# A nanobody against the helical face of riboflavin kinase

Our target is riboflavin kinase from Actinomycetes, the enzyme that phosphorylates riboflavin to make flavin mononucleotide. The site is a helical stretch rich in charged side chains, together with the short tail that follows it. All the structures and binding effects I will describe were computed, and none was measured.

Here is the target: MSVVIEGVVEHGDARGRLLGFPTANLRLPGGPEHDGVWAARVLVPELGTWPATVSVGTRPTYYAADAVRLAEAHLLDFDGDLYERTIRVELLHLLREQVACATSAELVELIRDDVTRTRAQLAPN

And here is the starting nanobody: QVQLQESGGGLVQAGGSLRLSCAASGNTSSIYGMGWYRQAPGKEREFVAAILGRDDTLYADSVKGRFTISRDNAKNTVYLQMNSLKPEDTAVYYCASIDRGYWGQGTQVTVSS

In silico complex, binder last:
Amino acid sequence: MSVVIEGVVEHGDARGRLLGFPTANLRLPGGPEHDGVWAARVLVPELGTWPATVSVGTRPTYYAADAVRLAEAHLLDFDGDLYERTIRVELLHLLREQVACATSAELVELIRDDVTRTRAQLAPN
Amino acid sequence: QVQLQESGGGLVQAGGSLRLSCAASGNTSSIYGMGWYRQAPGKEREFVAAILGRDDTLYADSVKGRFTISRDNAKNTVYLQMNSLKPEDTAVYYCASIDRGYWGQGTQVTVSS
Repeated sequence: MSVVIEGVVEHGDARGRLLGFPTANLRLPGGPEHDGVWAARVLVPELGTWPATVSVGTRPTYYAADAVRLAEAHLLDFDGDLYERTIRVELLHLLREQVACATSAELVELIRDDVTRTRAQLAPN
Repeated sequence: QVQLQESGGGLVQAGGSLRLSCAASGNTSSIYGMGWYRQAPGKEREFVAAILGRDDTLYADSVKGRFTISRDNAKNTVYLQMNSLKPEDTAVYYCASIDRGYWGQGTQVTVSS
């Protein structure tokens, strides 16, 4: 069973870009049933399909009752800008729950693990 | 350059066990994660198990609870302990660097019913 998310890529958080893991972000309707970090495939029309690590969950806001749920997709080995493109994301394998990291170094190591797990399952080099 | 060499394959009865080894040599400091893959005749190569730099592990659903991946960093060797083997586990098993594109030549595992 796979979940498919389609939408227009919105501005992402600069943090991922600064850490070397830029994301294409999609706003999601619905509840938390697909929350977590996933190995996924992303179809970018006219360019092809990429393996991706996708984090699904709510973005903290100043009002918790109206938190926005996002799919934040990091496409492996992709060098380009997807802002304002429509993409199709297929969630394939749940890797872990989202966690809070105390430091940027912890976050980088966690994302590196996520990327390696995605590559292991979908497209080993 | 890195060379990967598998060993430990063979013929085993269903329900039995085997331990595969993957020895890495050369410039191994560039390897973060190691994985085991398998390919049965007429099928595509499929993921079996992976171990990452902090010994976090990942398994295909078909082998969870039966297979265990581990690593001895002093020997630059990754192991796959395969228990409760089934005929469906019959395949050539390959060791690979997940991110770097190095692959071993494979070792045959045959599980008889």

Numbering is sequential along each chain, with no antibody scheme. The site ran from target E109 to N125. The nanobody's CDR1 lay against R112, D113 and T116, CDR2 reached from D113 to Q121, and CDR3 covered T116, R119, A120 and N125. Framework residues met the end of the helix and the tail.

A script chose the mutations. Each design was built on, and compared with, the best one so far, which I will call the parent sequence. Mutated positions always belong to the nanobody, and the partners I name for them belong to the target.

## The loops along the helix

We began in CDR3, with D99G+G101K. D99 had a salt bridge with R119 and hydrogen bonds to T116 and, through its backbone, N125, while G101 only grazed N125. The design ranked far worse, with no reliable binding mode. Trading an acid for a nearby lysine probably suited the positive R119 badly.

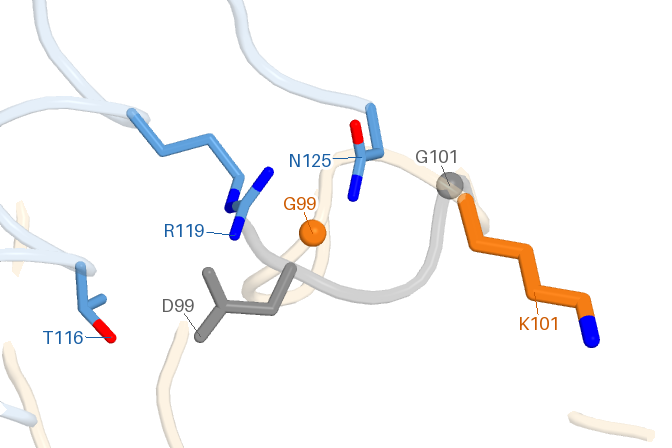
D99G+G101K overlaid on the parent's pose near T116, R119 and N125, with old side chains gray, new ones orange and target residues blue. The close-ups each come from a single predicted structure, whose polar contacts are dashed; the text follows the consensus of the predictions, so the two can differ.

Over in CDR2 came A50V+L52E. A50 had hardly reached A120, whereas L52 rested on D113, T116 and R117. This was a much poorer predicted binder, and it could not be placed with confidence. Glutamate may have been repelled by D113, though the bulkier valine could also have contributed.

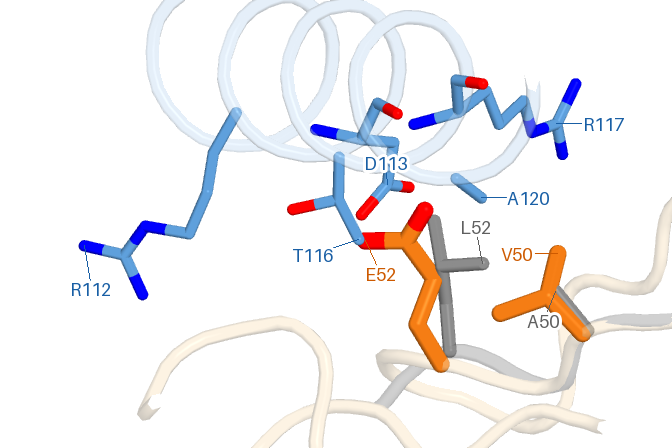
A50V+L52E overlaid on the parent's pose, with target R112, D113, T116, R117 and A120.

L52F+R54I changed that same leucine along with R54, which formed a salt bridge with D113. It ranked far worse and gave no dependable complex. I suspect the ring crowded the helix, while isoleucine offered the acid no complementary charge.

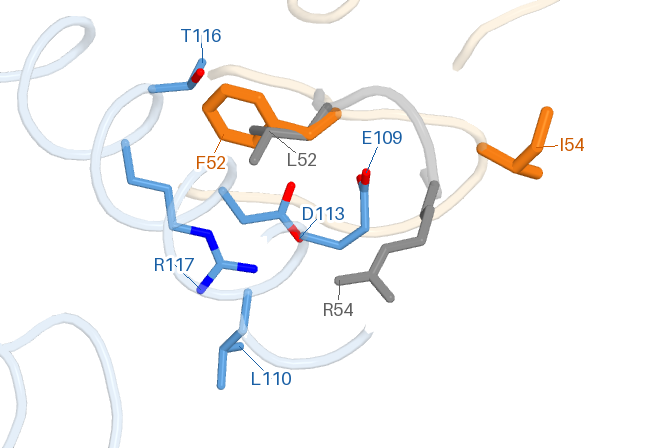
L52F+R54I overlaid on the parent's pose, with target E109, L110, D113, T116 and R117.

L52F+G101R left R54 alone, pairing the phenylalanine with a mutation at the glycine beside N125. Again the ranking fell a long way, and the binding mode was unresolved. Phenylalanine was the common factor in these two designs, which suggests limited room at 52 without proving it.

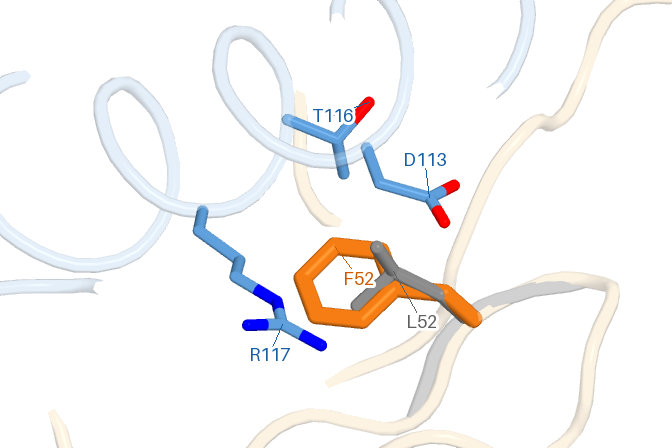
L52F overlaid on the parent's pose, with target D113, T116 and R117.

Now take I98H+D99Y. I98 lay against T116, R119 and A120, with a backbone hydrogen bond to N125, and D99 paired with R119. The result was a far poorer predicted binder with no settled position. Rings probably fitted badly here, and neither could replace the negative charge.

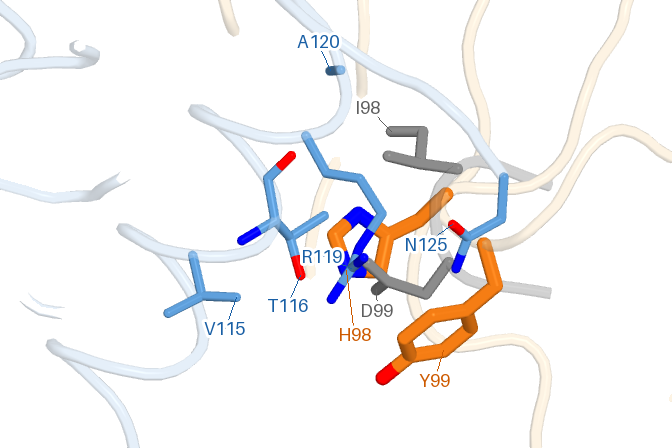
I98H+D99Y overlaid on the parent's pose, with target V115, T116, R119, A120 and N125.

A50W+L52S enlarged the residue that skimmed A120 and shrank the one lying on D113, T116 and R117. It ranked far below the parent sequence, with no trustworthy pose. Tryptophan may simply have been too large for an alanine's space, so this said little about serine.

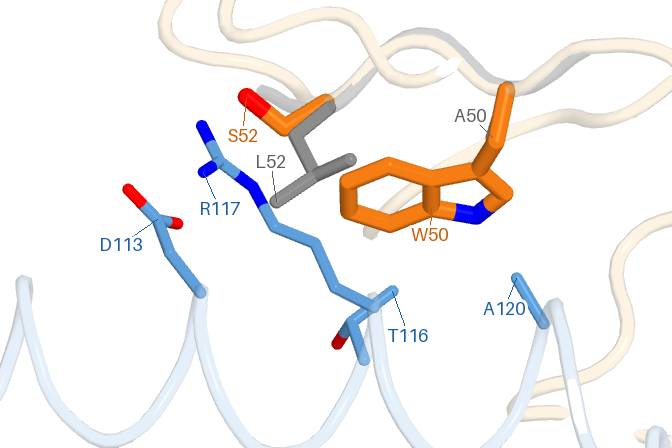
A50W+L52S overlaid on the parent's pose, with target D113, T116, R117 and A120.

## CDR2 and the region around R117

L52G+L58D replaced two leucines, L52 against D113, T116 and R117, and L58 against R117 and Q121. This design ranked far better and became the parent sequence.

D58 formed a salt bridge with R117 and still leaned on Q121, while G52 only brushed D113. Nearby, D56 now packed against R117. R54 traded its salt bridge with D113 for plain packing, and Y32 lost its hydrogen bond to that residue. So some polar contacts disappeared even as the design improved. An acid probably suited R117 better than leucine did, and glycine may have let the loop settle, but I cannot divide the credit.

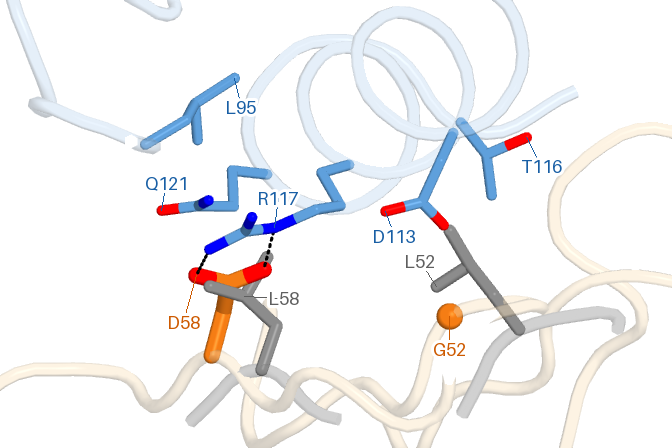
L52G+L58D, with target L95, D113, T116, R117 and Q121.

From there, G53V+G101L put side chains on two glycines. The backbone of G53 had hydrogen-bonded to D113, and G101 had sat at the edge of N125. The design ranked far worse, and the nanobody adopted a different pose. V53 now made a backbone hydrogen bond with target L18 and rested on L19, while L101 just reached T103. The original arrangement may have depended on glycine's small size or flexibility.

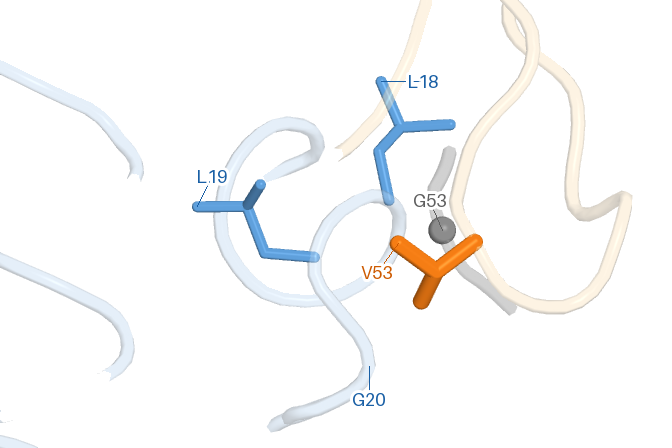
G53V with the old binder overlaid on the new pose, near target L18, L19 and G20.

Next was D56N+I98Y. D56 had a salt bridge with R117 but also sat near the like charge of D113, and I98 covered T116, R119 and A120. This was a much poorer predicted binder, lacking any convincing placement. Whatever repulsion asparagine relieved was perhaps outweighed by the lost ion pair or by tyrosine's bulk.

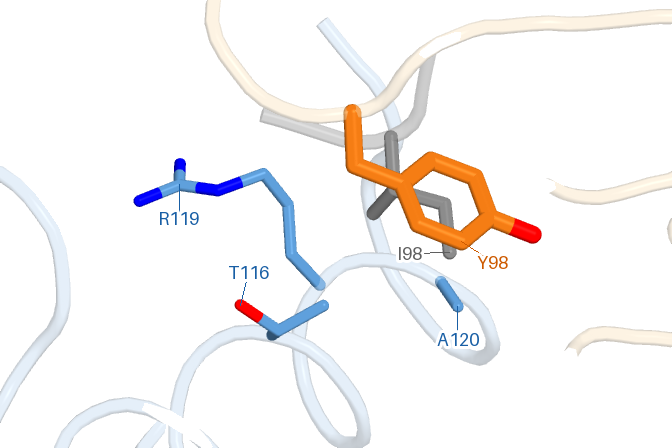
I98Y overlaid on the parent's pose, with target T116, R119 and A120.

R54K+D99K introduced lysines where R54 lay on D113 and where D99 engaged T116, R119 and N125. It ranked far worse, and no clear complex emerged. The first mutation kept its charge, so the likelier culprit was the second, which would set a positive group against R119.

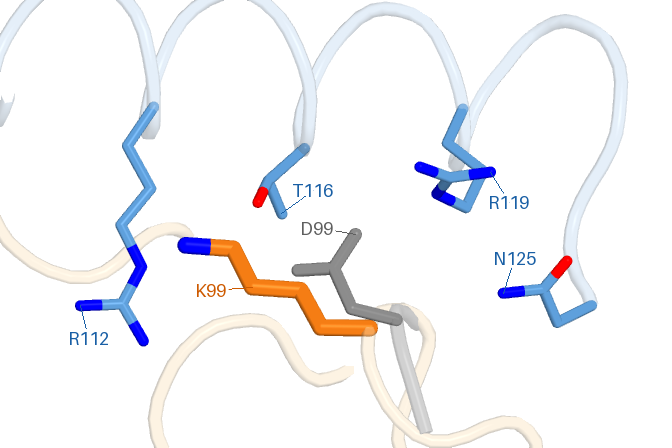
D99K overlaid on the parent's pose, with target R112, T116, R119 and N125.

## CDR1 and its neighbors on the helix

Y32K+I98D brought in CDR1, where Y32 lay across R112, D113 and T116, together with the isoleucine on T116, R119 and A120. The design ranked far below its parent sequence and had no reliable pose. You might imagine lysine pairing with D113 and aspartate with R119. But the old side chains packed against the helix, and charges probably could not replace that surface.

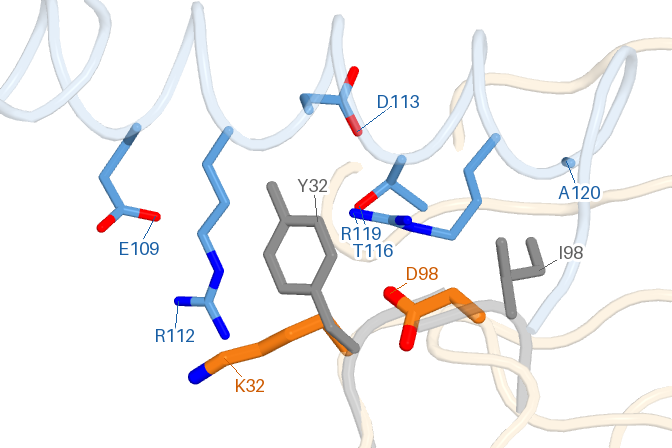
Y32K+I98D overlaid on the parent's pose, with target E109, R112, D113, T116, R119 and A120.

Y32W+D58T changed the same tyrosine and the aspartate that paired with R117. This one ranked worse, though by less than the others we have seen fall. W32 hydrogen-bonded to D113, kept R112 and reached E109, but left T116. T58 packed on R117 and Q121 without a salt bridge. R54 and Y37 picked up contacts, while D99 lost its backbone bond to N125. The additions apparently did not compensate for the losses, of which the ion pair at 58 is my main suspect.

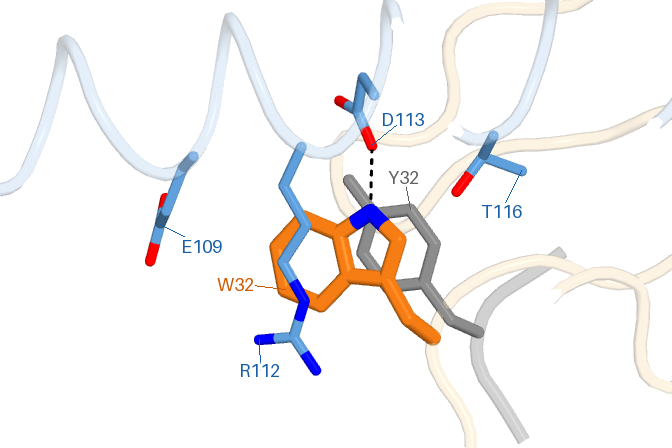
Y32W+D58T at position 32, with target E109, R112, D113 and T116.

G52L+G53E restored the leucine at 52, where glycine had grazed D113, and replaced the glycine whose backbone bonded to D113. It was a far poorer predicted binder. L52 regained its old packing, Y32 hydrogen-bonded to D113 again, and D58 switched to a hydrogen bond with Q121. However, E53 found no stable partner, and R54 and D56 lost their packing on the helix. A glutamate so near D113, perhaps together with leucine's bulk, may have unsettled the loop.

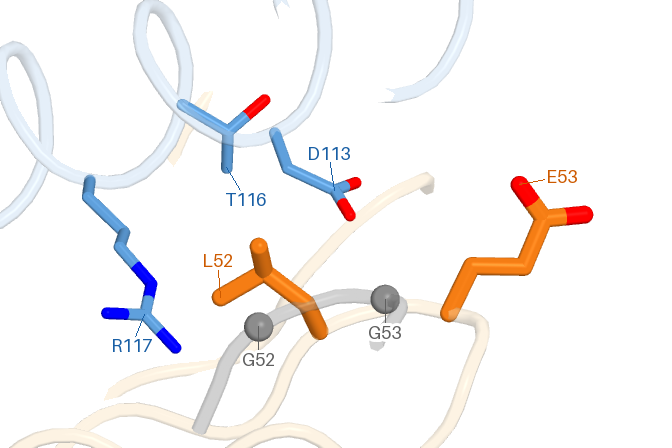
G52L+G53E, with target D113, T116 and R117.

Y32A+I98F removed the ring lying on R112, D113 and T116, and put one where isoleucine met T116, R119 and A120. The ranking dropped sharply, and the pose was uncertain. Alanine presumably left a gap, while phenylalanine may have been the wrong shape for its spot.

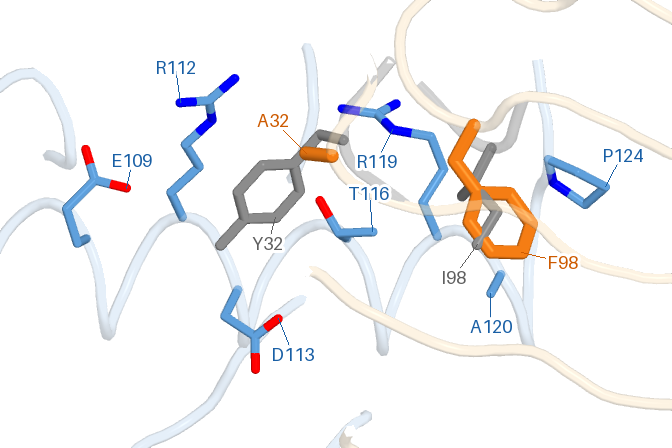
Y32A+I98F overlaid on the parent's pose, with target E109, R112, D113, T116, R119, A120 and P124.

## CDR3 over A120 and CDR2 over D113

D58L+I98V returned leucine to the position facing R117 and Q121, and trimmed the isoleucine over A120 by one carbon. It ranked far worse, with no credible binding mode. Leucine at 58 had been compatible with a defined pose in the starting design. So perhaps it needed L52 beside it, or perhaps even this small trim at 98 mattered.

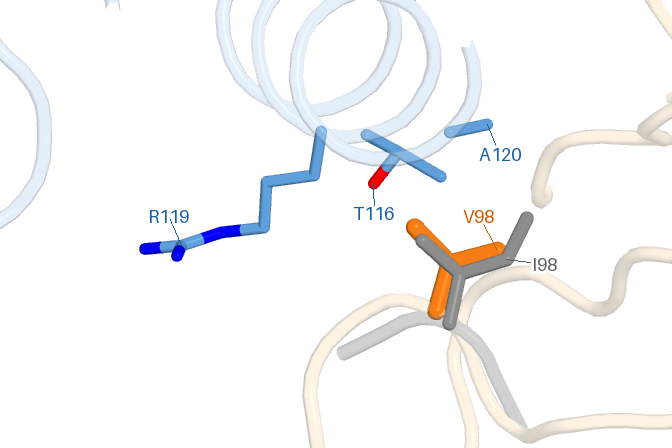
I98V, with target T116, R119 and A120.

R54K+I98A kept a positive charge where R54 touched D113, and cut back the side chain covering T116, R119 and A120. Here too we had a much poorer predicted binder that could not be positioned reliably. Lost packing at 98 seems the natural explanation, although lysine at 54 was never tested alone.

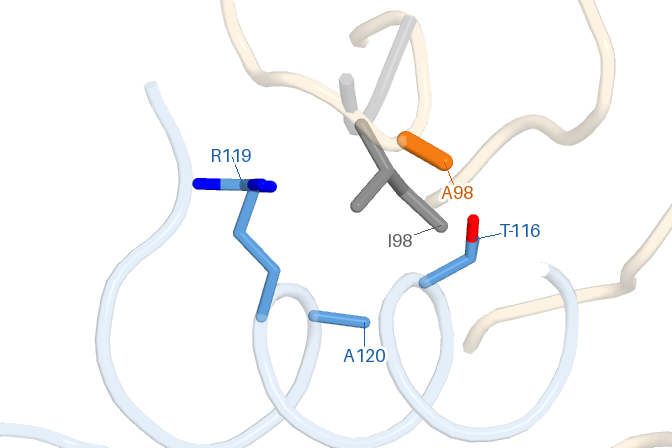
I98A overlaid on the parent's pose, with target T116, R119 and A120.

D58Q+I98F neutralized the partner of R117 and enlarged the residue over A120, this time with Y32 intact. It ranked far worse, again without a dependable complex. Glutamine could not form the salt bridge, and the ring may have fitted poorly, so either could have been responsible.

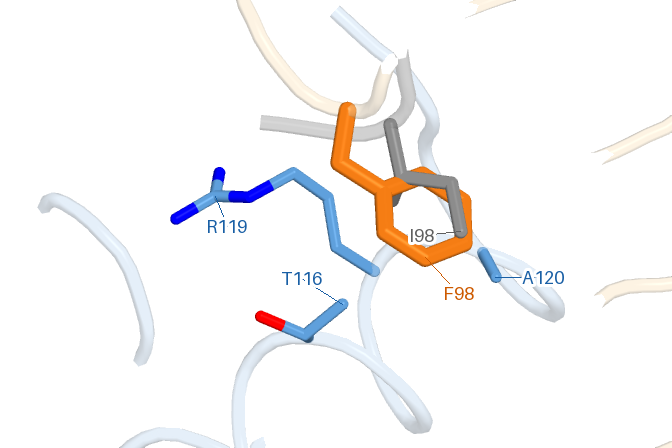
I98F overlaid on the parent's pose, with target T116, R119 and A120.

G52S+T57I changed two residues in light contact, G52 with D113 and T57 with R117. The design ranked better and took over as the parent sequence.

S52 hydrogen-bonded to D113, and Y32 recovered its own hydrogen bond to that acid. I57 still only skimmed R117, and D56 lost its salt bridge there. A small hydroxyl probably satisfied D113 without crowding it, though isoleucine may have helped in ways the contacts do not show. Recall that serine at 52 had ranked far worse alongside W50, in a different background. A design's outcome need not be a verdict on each of its mutations.

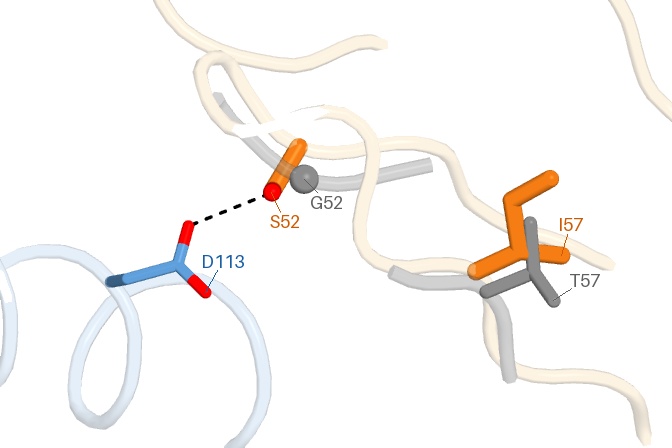
G52S+T57I, with target D113.

G53D+I98R placed charges at G53, now only lightly touching D113, and at I98, which packed on the helix and bonded to the backbone of N125. This was a far poorer predicted binder, with no well-defined pose. Each mutation probably brought like charges together, aspartate near D113 and arginine near R119.

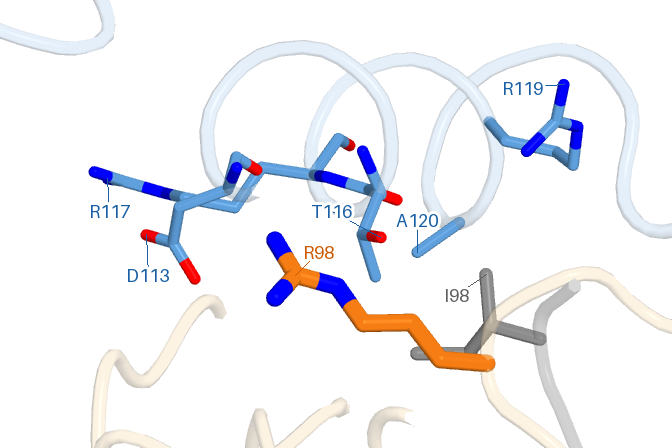
G53D+I98R at position 98, overlaid on the parent's pose, with target D113, T116, R117, R119 and A120.

## The whole interface

The best design carried L52S+T57I+L58D relative to the start, all in CDR2. It ranked far better than the starting nanobody, and its interface was predicted with confidence.

Its sequence was: QVQLQESGGGLVQAGGSLRLSCAASGNTSSIYGMGWYRQAPGKEREFVAAISGRDDIDYADSVKGRFTISRDNAKNTVYLQMNSLKPEDTAVYYCASIDRGYWGQGTQVTVSS

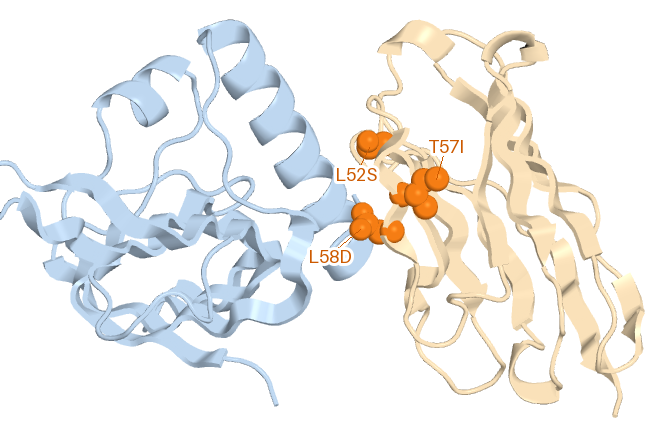
The final complex, with the target pale blue, the nanobody pale orange and the side chains that differ from the start as orange spheres.

So what does this target want? Mutations always came in pairs, so these are inferences about what the predictions favored.

They favored acids facing the helix's arginines, D58 at R117 and D99 at R119. Around D113, they favored a small residue at 52, with serine in the best design, glycine at 53 and tyrosine at 32 to both pack and hydrogen-bond. R54 and D56 stayed against the helix, although neither kept its salt bridge.

Over T116, R119 and A120, they favored isoleucine at 98. Every design that replaced it ranked far worse, whether the substitute was smaller, aromatic or charged. Framework Y37, F47 and W103 held the stretch from A120 to N125, but were never varied.

The predictions argued against extra bulk at 50 and 101, a ring at 52, acids at 52 or 53 beside D113, and positive charges at 98 or 99 near R119. What they favored overall was close packing along the helix, with small polar side chains matched to its charges.